A phenylalanine on a β-strand near the N-terminus marks the binding site on the Gnk2-homologous domain of cysteine-rich repeat secretory protein 38 from Arabidopsis thaliana, the target of a 76-residue minibinder. All structures and binding changes described here are computational predictions, not measurements.

Target sequence: FENRFYLYNVKNVSDPSTFNSQTKALLTELTKKATTRDNQKLFATGEKNIGKNKLYGLVQCTRDLKSITCKACLNGIIGELPNCCDGKEGGRVVGGSCNFRYEIYPF

Starting binder sequence: MRFAAKTIEEAEERLEEWLGGDRRGDYVLESDGLSEEEIRAIILRQFKEYVKLFIEDPEEADRIAEEIFRAYVARQ

In the starting complex, that phenylalanine, target F5, is surrounded by binder L29, S31, I39, I42 and I43. The binder's first strand and the loop before it pair with the target strand, with backbone hydrogen bonds from binder D26, V28 and E30 to target V10, Y8 and Y6, respectively. Binder helix 2 crosses target V94 to N99 and reaches Q60 to R63, while helix 1 meets target R92 and R101. Each design is made from and compared with the baseline, the best design up to that point. Substitutions always refer to the binder.

R45G, in helix 2, leaves predicted affinity about the same. The arginine lies against target T62 and G96 and hydrogen-bonds to the G96 backbone, whereas glycine makes no persistent contact. These interactions appear to contribute little on balance. The starting design remains the baseline.

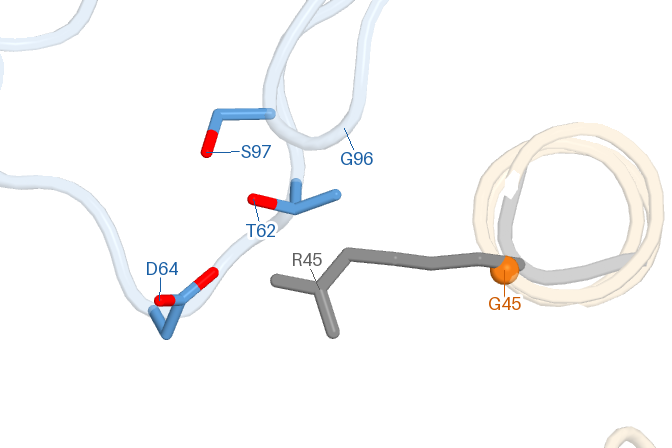
R45G is shown with target T62, D64, G96 and S97, with the old side chain in gray, the new one in orange and target residues in blue. In every panel, a dashed line is a polar contact in that particular model; some don't hold up in repeat predictions, and the text doesn't count them.

E49R, one turn further along helix 2, gives a large predicted loss. The glutamate rests against target T62 and R63, hydrogen-bonds to the R63 backbone and uses its own backbone to bond with target Q60. The variant cannot be placed reliably on the target, so its contacts are unknown. A longer, positively charged side chain may be poorly suited to the neighborhood of target R63.

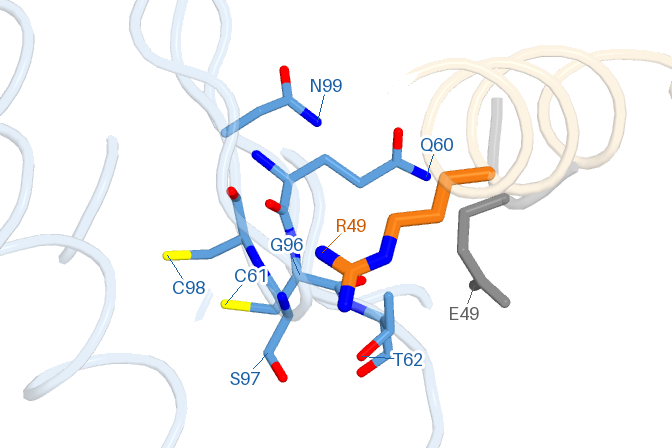
E49R is overlaid on the baseline pose, near target Q60, T62 and G96 to N99.

With F54D, also in helix 2, predicted binding is essentially unchanged. Neither phenylalanine nor aspartate makes lasting contact with the target, which probably explains why so drastic a change in chemistry goes unnoticed at the interface. The substitution is not retained.

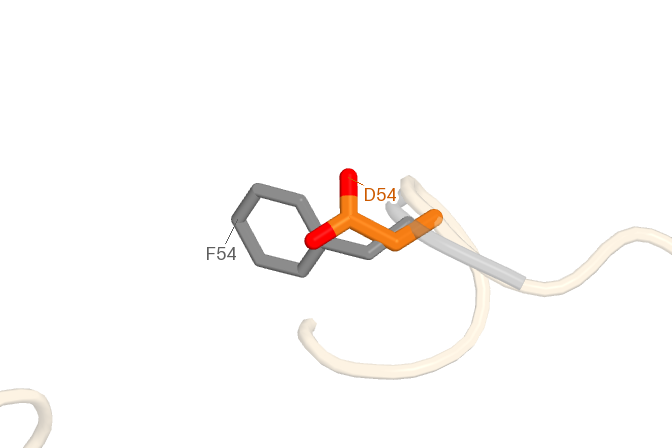
F54D is shown with no target residue close enough to be drawn.

V28R, in the binder's first strand, yields higher predicted affinity. Like valine, the arginine pairs its backbone with target Y8 and lies against that residue, but it also reaches target V10. Elsewhere, binder L19 comes into contact with target F5. A longer side chain may cover this face of the target strand better than valine does. V28R enters the baseline.

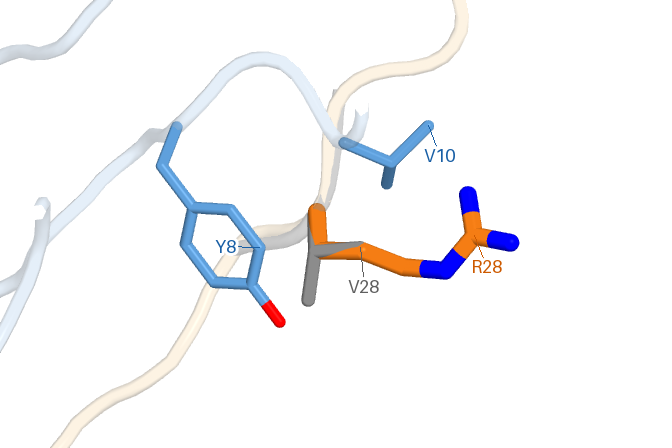
V28R is shown beside target Y8 and V10.

Reversing the charge at that position with R28E makes no appreciable difference to predicted binding. Glutamate keeps the backbone pairing and the contact with target Y8, although neither it nor binder D26 now leans on target V10. Neither positive charge nor the V10 contact therefore seems essential, and the length that arginine and glutamate share may matter more. The baseline keeps R28.

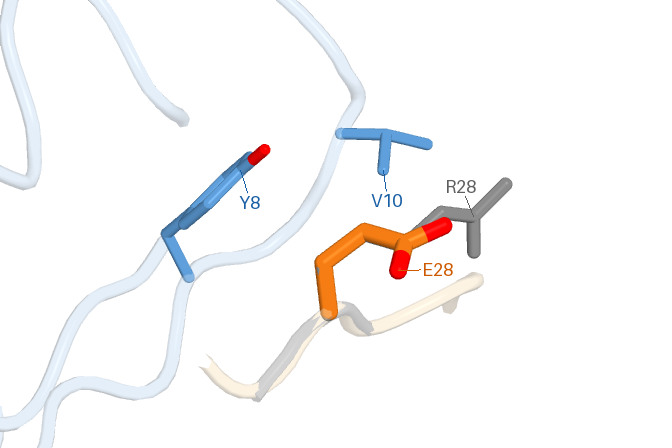
R28E is shown beside target Y8 and V10.

L29V, at the next strand position, weakens predicted binding. Leucine spans target F5 and L7, while the shorter, β-branched valine reaches only L7. The likely cost is a poorer fit to the hydrophobic patch that these target residues form, and the leucine stays.

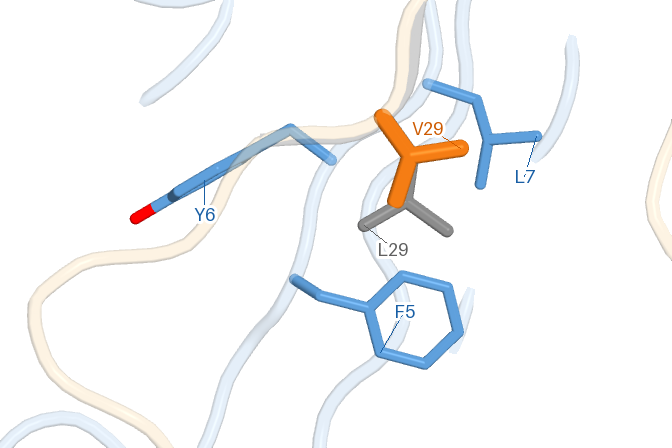
L29V is shown with target F5, Y6 and L7.

Predicted affinity holds level with E30R, at the end of the same strand. Both residues pair through the backbone with target Y6. Glutamate touches and hydrogen-bonds to target Y8, whereas arginine lies along Y6 and hydrogen-bonds to the side chain and backbone of target N83. One set of interactions seems to replace another of similar value, and E30 is kept.

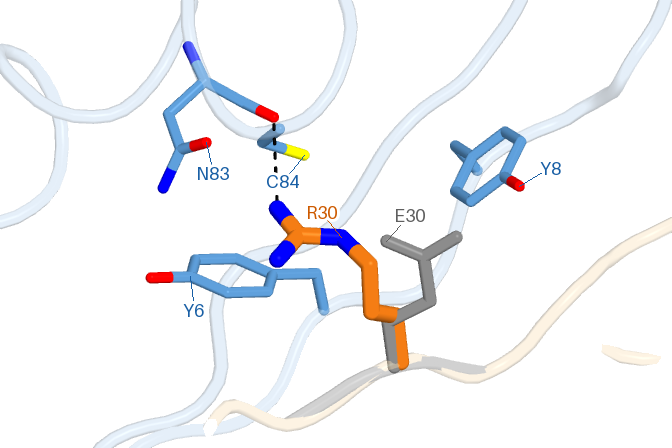
E30R is shown with target Y6, Y8, N83 and C84.

E49S, in helix 2, lowers predicted affinity. Serine preserves the backbone hydrogen bond to target Q60 and the contact with T62. It gives up the packing, hydrogen bond and salt bridge that glutamate makes with target R63 in the current baseline. New contacts from binder Y27 to target L7 and from binder Q46 to the target C98 backbone do not compensate. Together with E49R, this suggests that the position needs an acidic side chain able to reach R63.

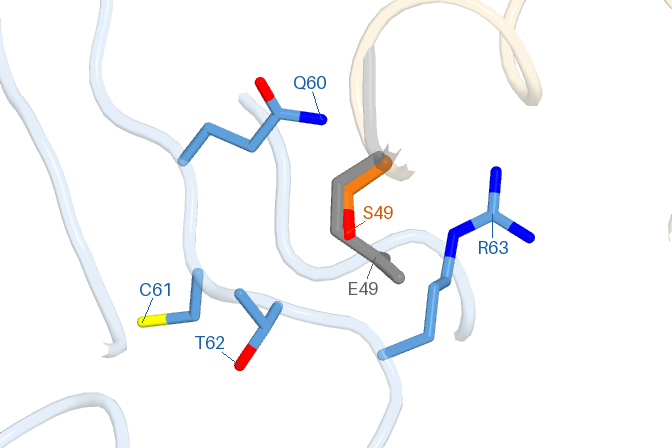
E49S is shown with target Q60, C61, T62 and R63.

S31E, in the loop after the binder strand, produces a predicted loss. The small serine sits against target F5, but glutamate only grazes it. A larger, charged side chain is plausibly hard to accommodate beside the aromatic ring, and the substitution is dropped.

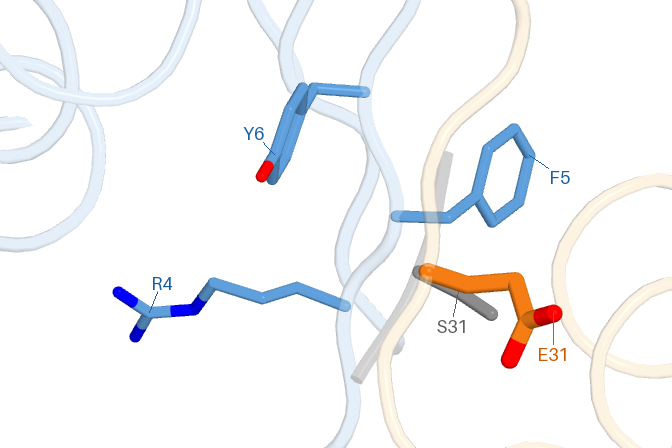
S31E is shown with target R4, F5 and Y6.

D32L, in the same loop, produces a predicted gain. Aspartate scarcely reaches target R4 and Y6, whereas leucine settles against both, probably exploiting the aliphatic part of the arginine and the tyrosine ring. Binder E30 gains contact with target Y6, and binder L34 with target F5. In exchange, binder L19 leaves F5, and hydrogen bonds from binder Y27 to target Y105 and from E30 to target Y8 disappear. The baseline becomes V28R+D32L.

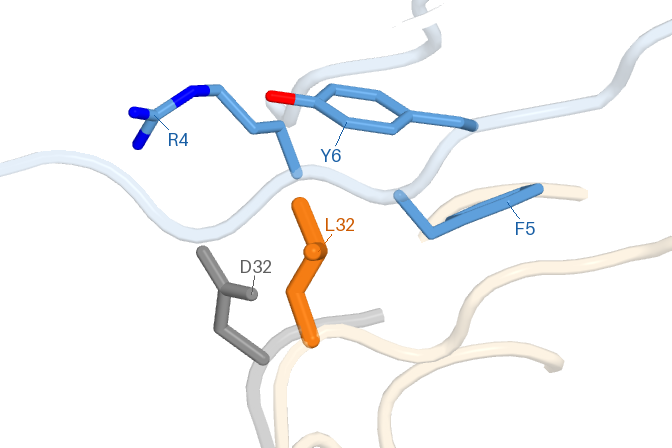
D32L is shown with target R4, F5 and Y6.

Predicted binding is weaker with L29F, in the binder strand. Phenylalanine touches target F5 and L7 just as leucine does, so the contacts alone do not explain the result. Since valine is also disfavored, the position may select for the size and shape of leucine as well as for hydrophobicity.

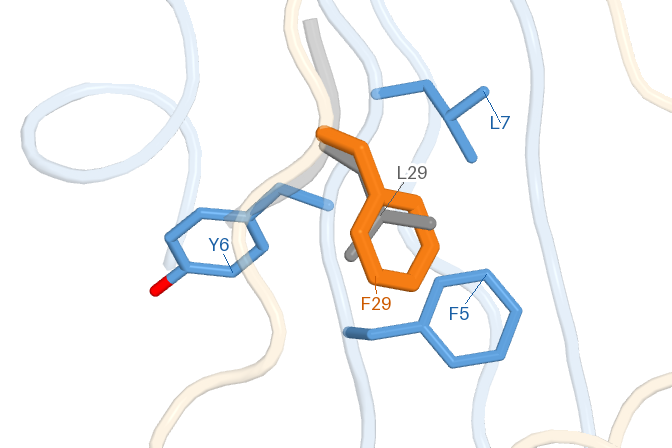
L29F is shown with target F5, Y6 and L7.

I43A, in helix 2, gives lower predicted affinity. Isoleucine presses against target F5, which alanine can hardly reach. The contacts of helix 1 change too: binder E17 and W18 lose their backbone hydrogen bonds to target R101 and R92, respectively, while W18 picks up target V94. Thinner packing around F5 is a likely cause, though the helix 1 changes may contribute. The baseline keeps I43.

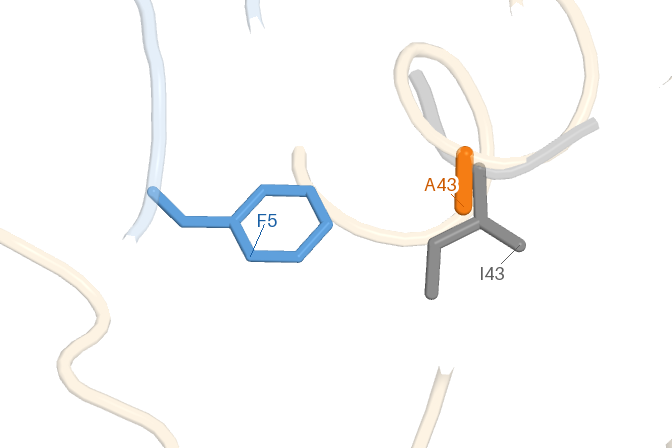
I43A is shown beside target F5.

D22L, in the loop between helix 1 and the strand, strengthens predicted binding. The aspartate's hydrogen bond to target Y105 gives way to a nonpolar contact with target L7. Binder W18 now meets target V94, and binder Y27 lies against target G91 and hydrogen-bonds to its backbone. Contacts from binder R24 to target Y105 and from binder E30 to target Y8 are lost. Fuller burial of L7, along with the adjustments nearby, may account for the result. The baseline becomes D22L+V28R+D32L.

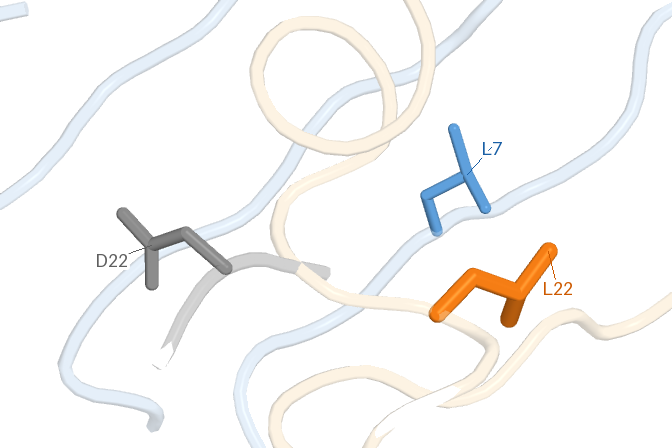
D22L is shown beside target L7, with the previous binder overlaid on the new pose.

G25M, further along that loop, leads to a predicted loss. Glycine brushes target V10, and methionine finds no stable partner. Binder W18 loses its packing against target R92 and V94, and binder Y27 its hydrogen bond to target G91, although binder Q46 and E49 gain packing against target N99 and R63. Glycine may permit a loop conformation that positions the flanking segments, and it is retained.

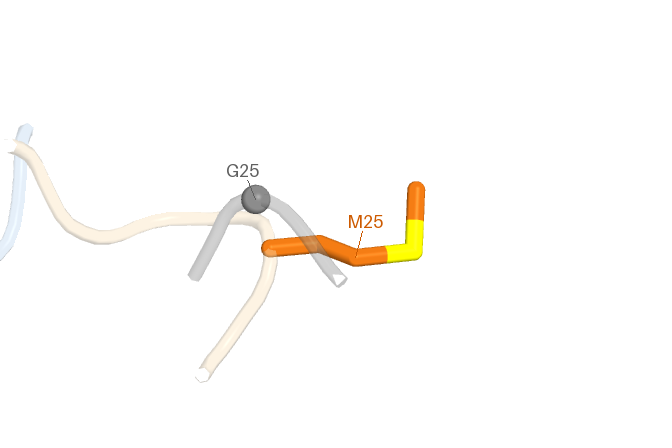
G25M is shown with no target residue near enough to be drawn.

With D26A, just before the strand, predicted affinity is far lower. The aspartate's only steady contact in the baseline is a backbone hydrogen bond with target V10, which alanine could in principle also form, yet no dependable pose emerges for the variant. The contacts do not account for this. One possibility is that the side chain helps organize the loop as it enters the strand.

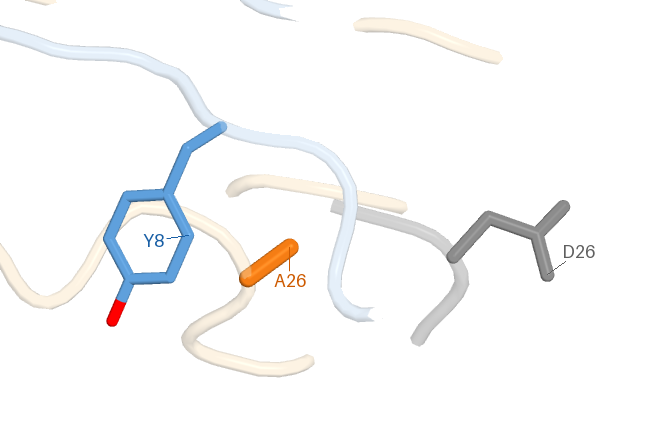
D26A is overlaid on the baseline pose, near target Y8.

Q46W, in the middle of helix 2, makes predicted binding much weaker. Glutamine fits against target V94 and C98 and hydrogen-bonds to N99 and to the backbone of G95 and G96. Tryptophan spreads over target Q60 to T62 and S97 to N99, but of those hydrogen bonds it keeps only the one to G95. Binder E17 also loses its bond to target R101, and binder Y27 and I42 their packing against target G91 and V94. The bulky ring seems a poor substitute for a compact amide that matches the local polar groups.

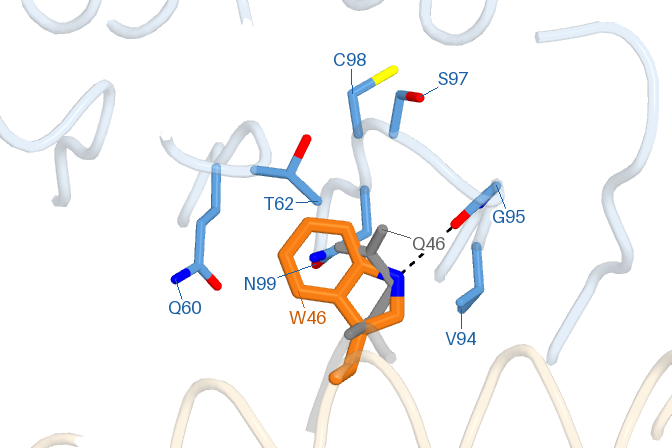
Q46W is shown with target Q60, T62, V94, G95 and S97 to N99.

D26E is neutral for predicted affinity. Glutamate maintains the backbone hydrogen bond with target V10, and elsewhere binder K52 comes to rest against target R63. Set beside D26A, this suggests that a carboxylate, or at least a polar side chain, matters here more than exact length. The baseline keeps D26.

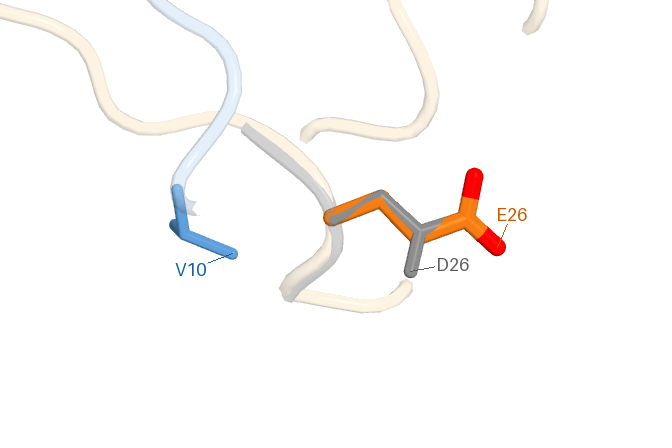
D26E is shown beside target V10.

I42F, in helix 2, results in a large predicted loss. Isoleucine nestles among target N3, F5, V94 and G95. Phenylalanine keeps F5 and G95 and adds G96, but leaves N3 and V94. In helix 1, binder E17 and W18 lose their backbone hydrogen bonds to target R101 and R92, W18 parts from V94, and binder R14 approaches the like-charged R101. Renewed contacts from binder Y27 to target Y105 and from binder E30 to target Y8 do not offset this. The ring is probably too large for the space and disturbs how both helices sit.

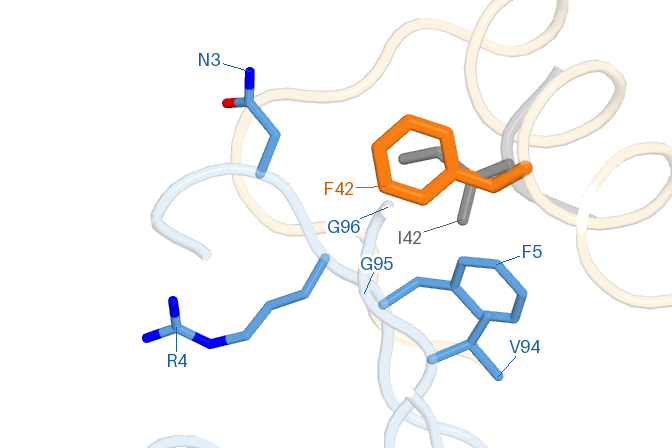
I42F is shown with target N3 to F5 and V94 to G96.

The best design overall is D22L+V28R+D32L. Its predicted binding is much stronger than that of the starting design, and its interface is modelled with confidence.

Final binder sequence: MRFAAKTIEEAEERLEEWLGGLRRGDYRLESLGLSEEEIRAIILRQFKEYVKLFIEDPEEADRIAEEIFRAYVARQ

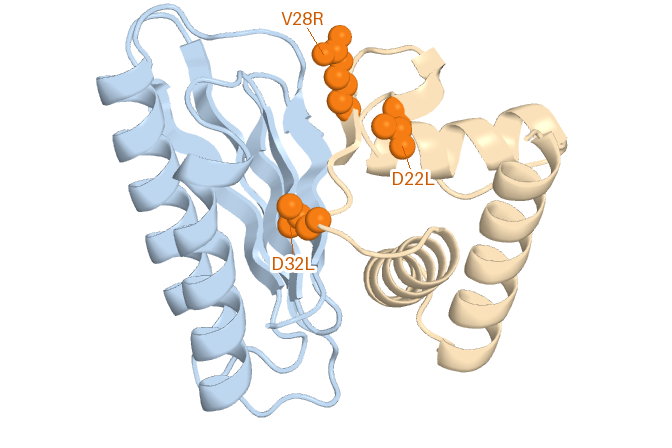
The final complex is shown with the target in pale blue, the binder in pale orange and the side chains that differ from the start as orange spheres.

The predictions favor a binder that pairs its backbone with target Y6, Y8 and V10 and covers target F5 and L7 with closely fitted aliphatic side chains. On the binder, this means leucine at 29 and isoleucine at 42 and 43, with a small residue such as serine at 31. Leucines at loop positions 22 and 32 extend the nonpolar coverage over target L7 and over target R4 to Y6, and a long side chain of either charge suits binder position 28. The polar part of the site favors binder glutamine at 46, bonding to target G95, G96 and N99, and glutamate at 49, facing target R63. The loop entering the binder strand does best with glycine at 25 and an acidic residue at 26.

Binder positions 30, 45 and 54 tolerate the substitutions tried. The predictions argue against aromatic residues at 29, 42 and 46, smaller side chains at 26, 29 and 43, methionine at 25, glutamate at 31, and removal or reversal of the negative charge at 49.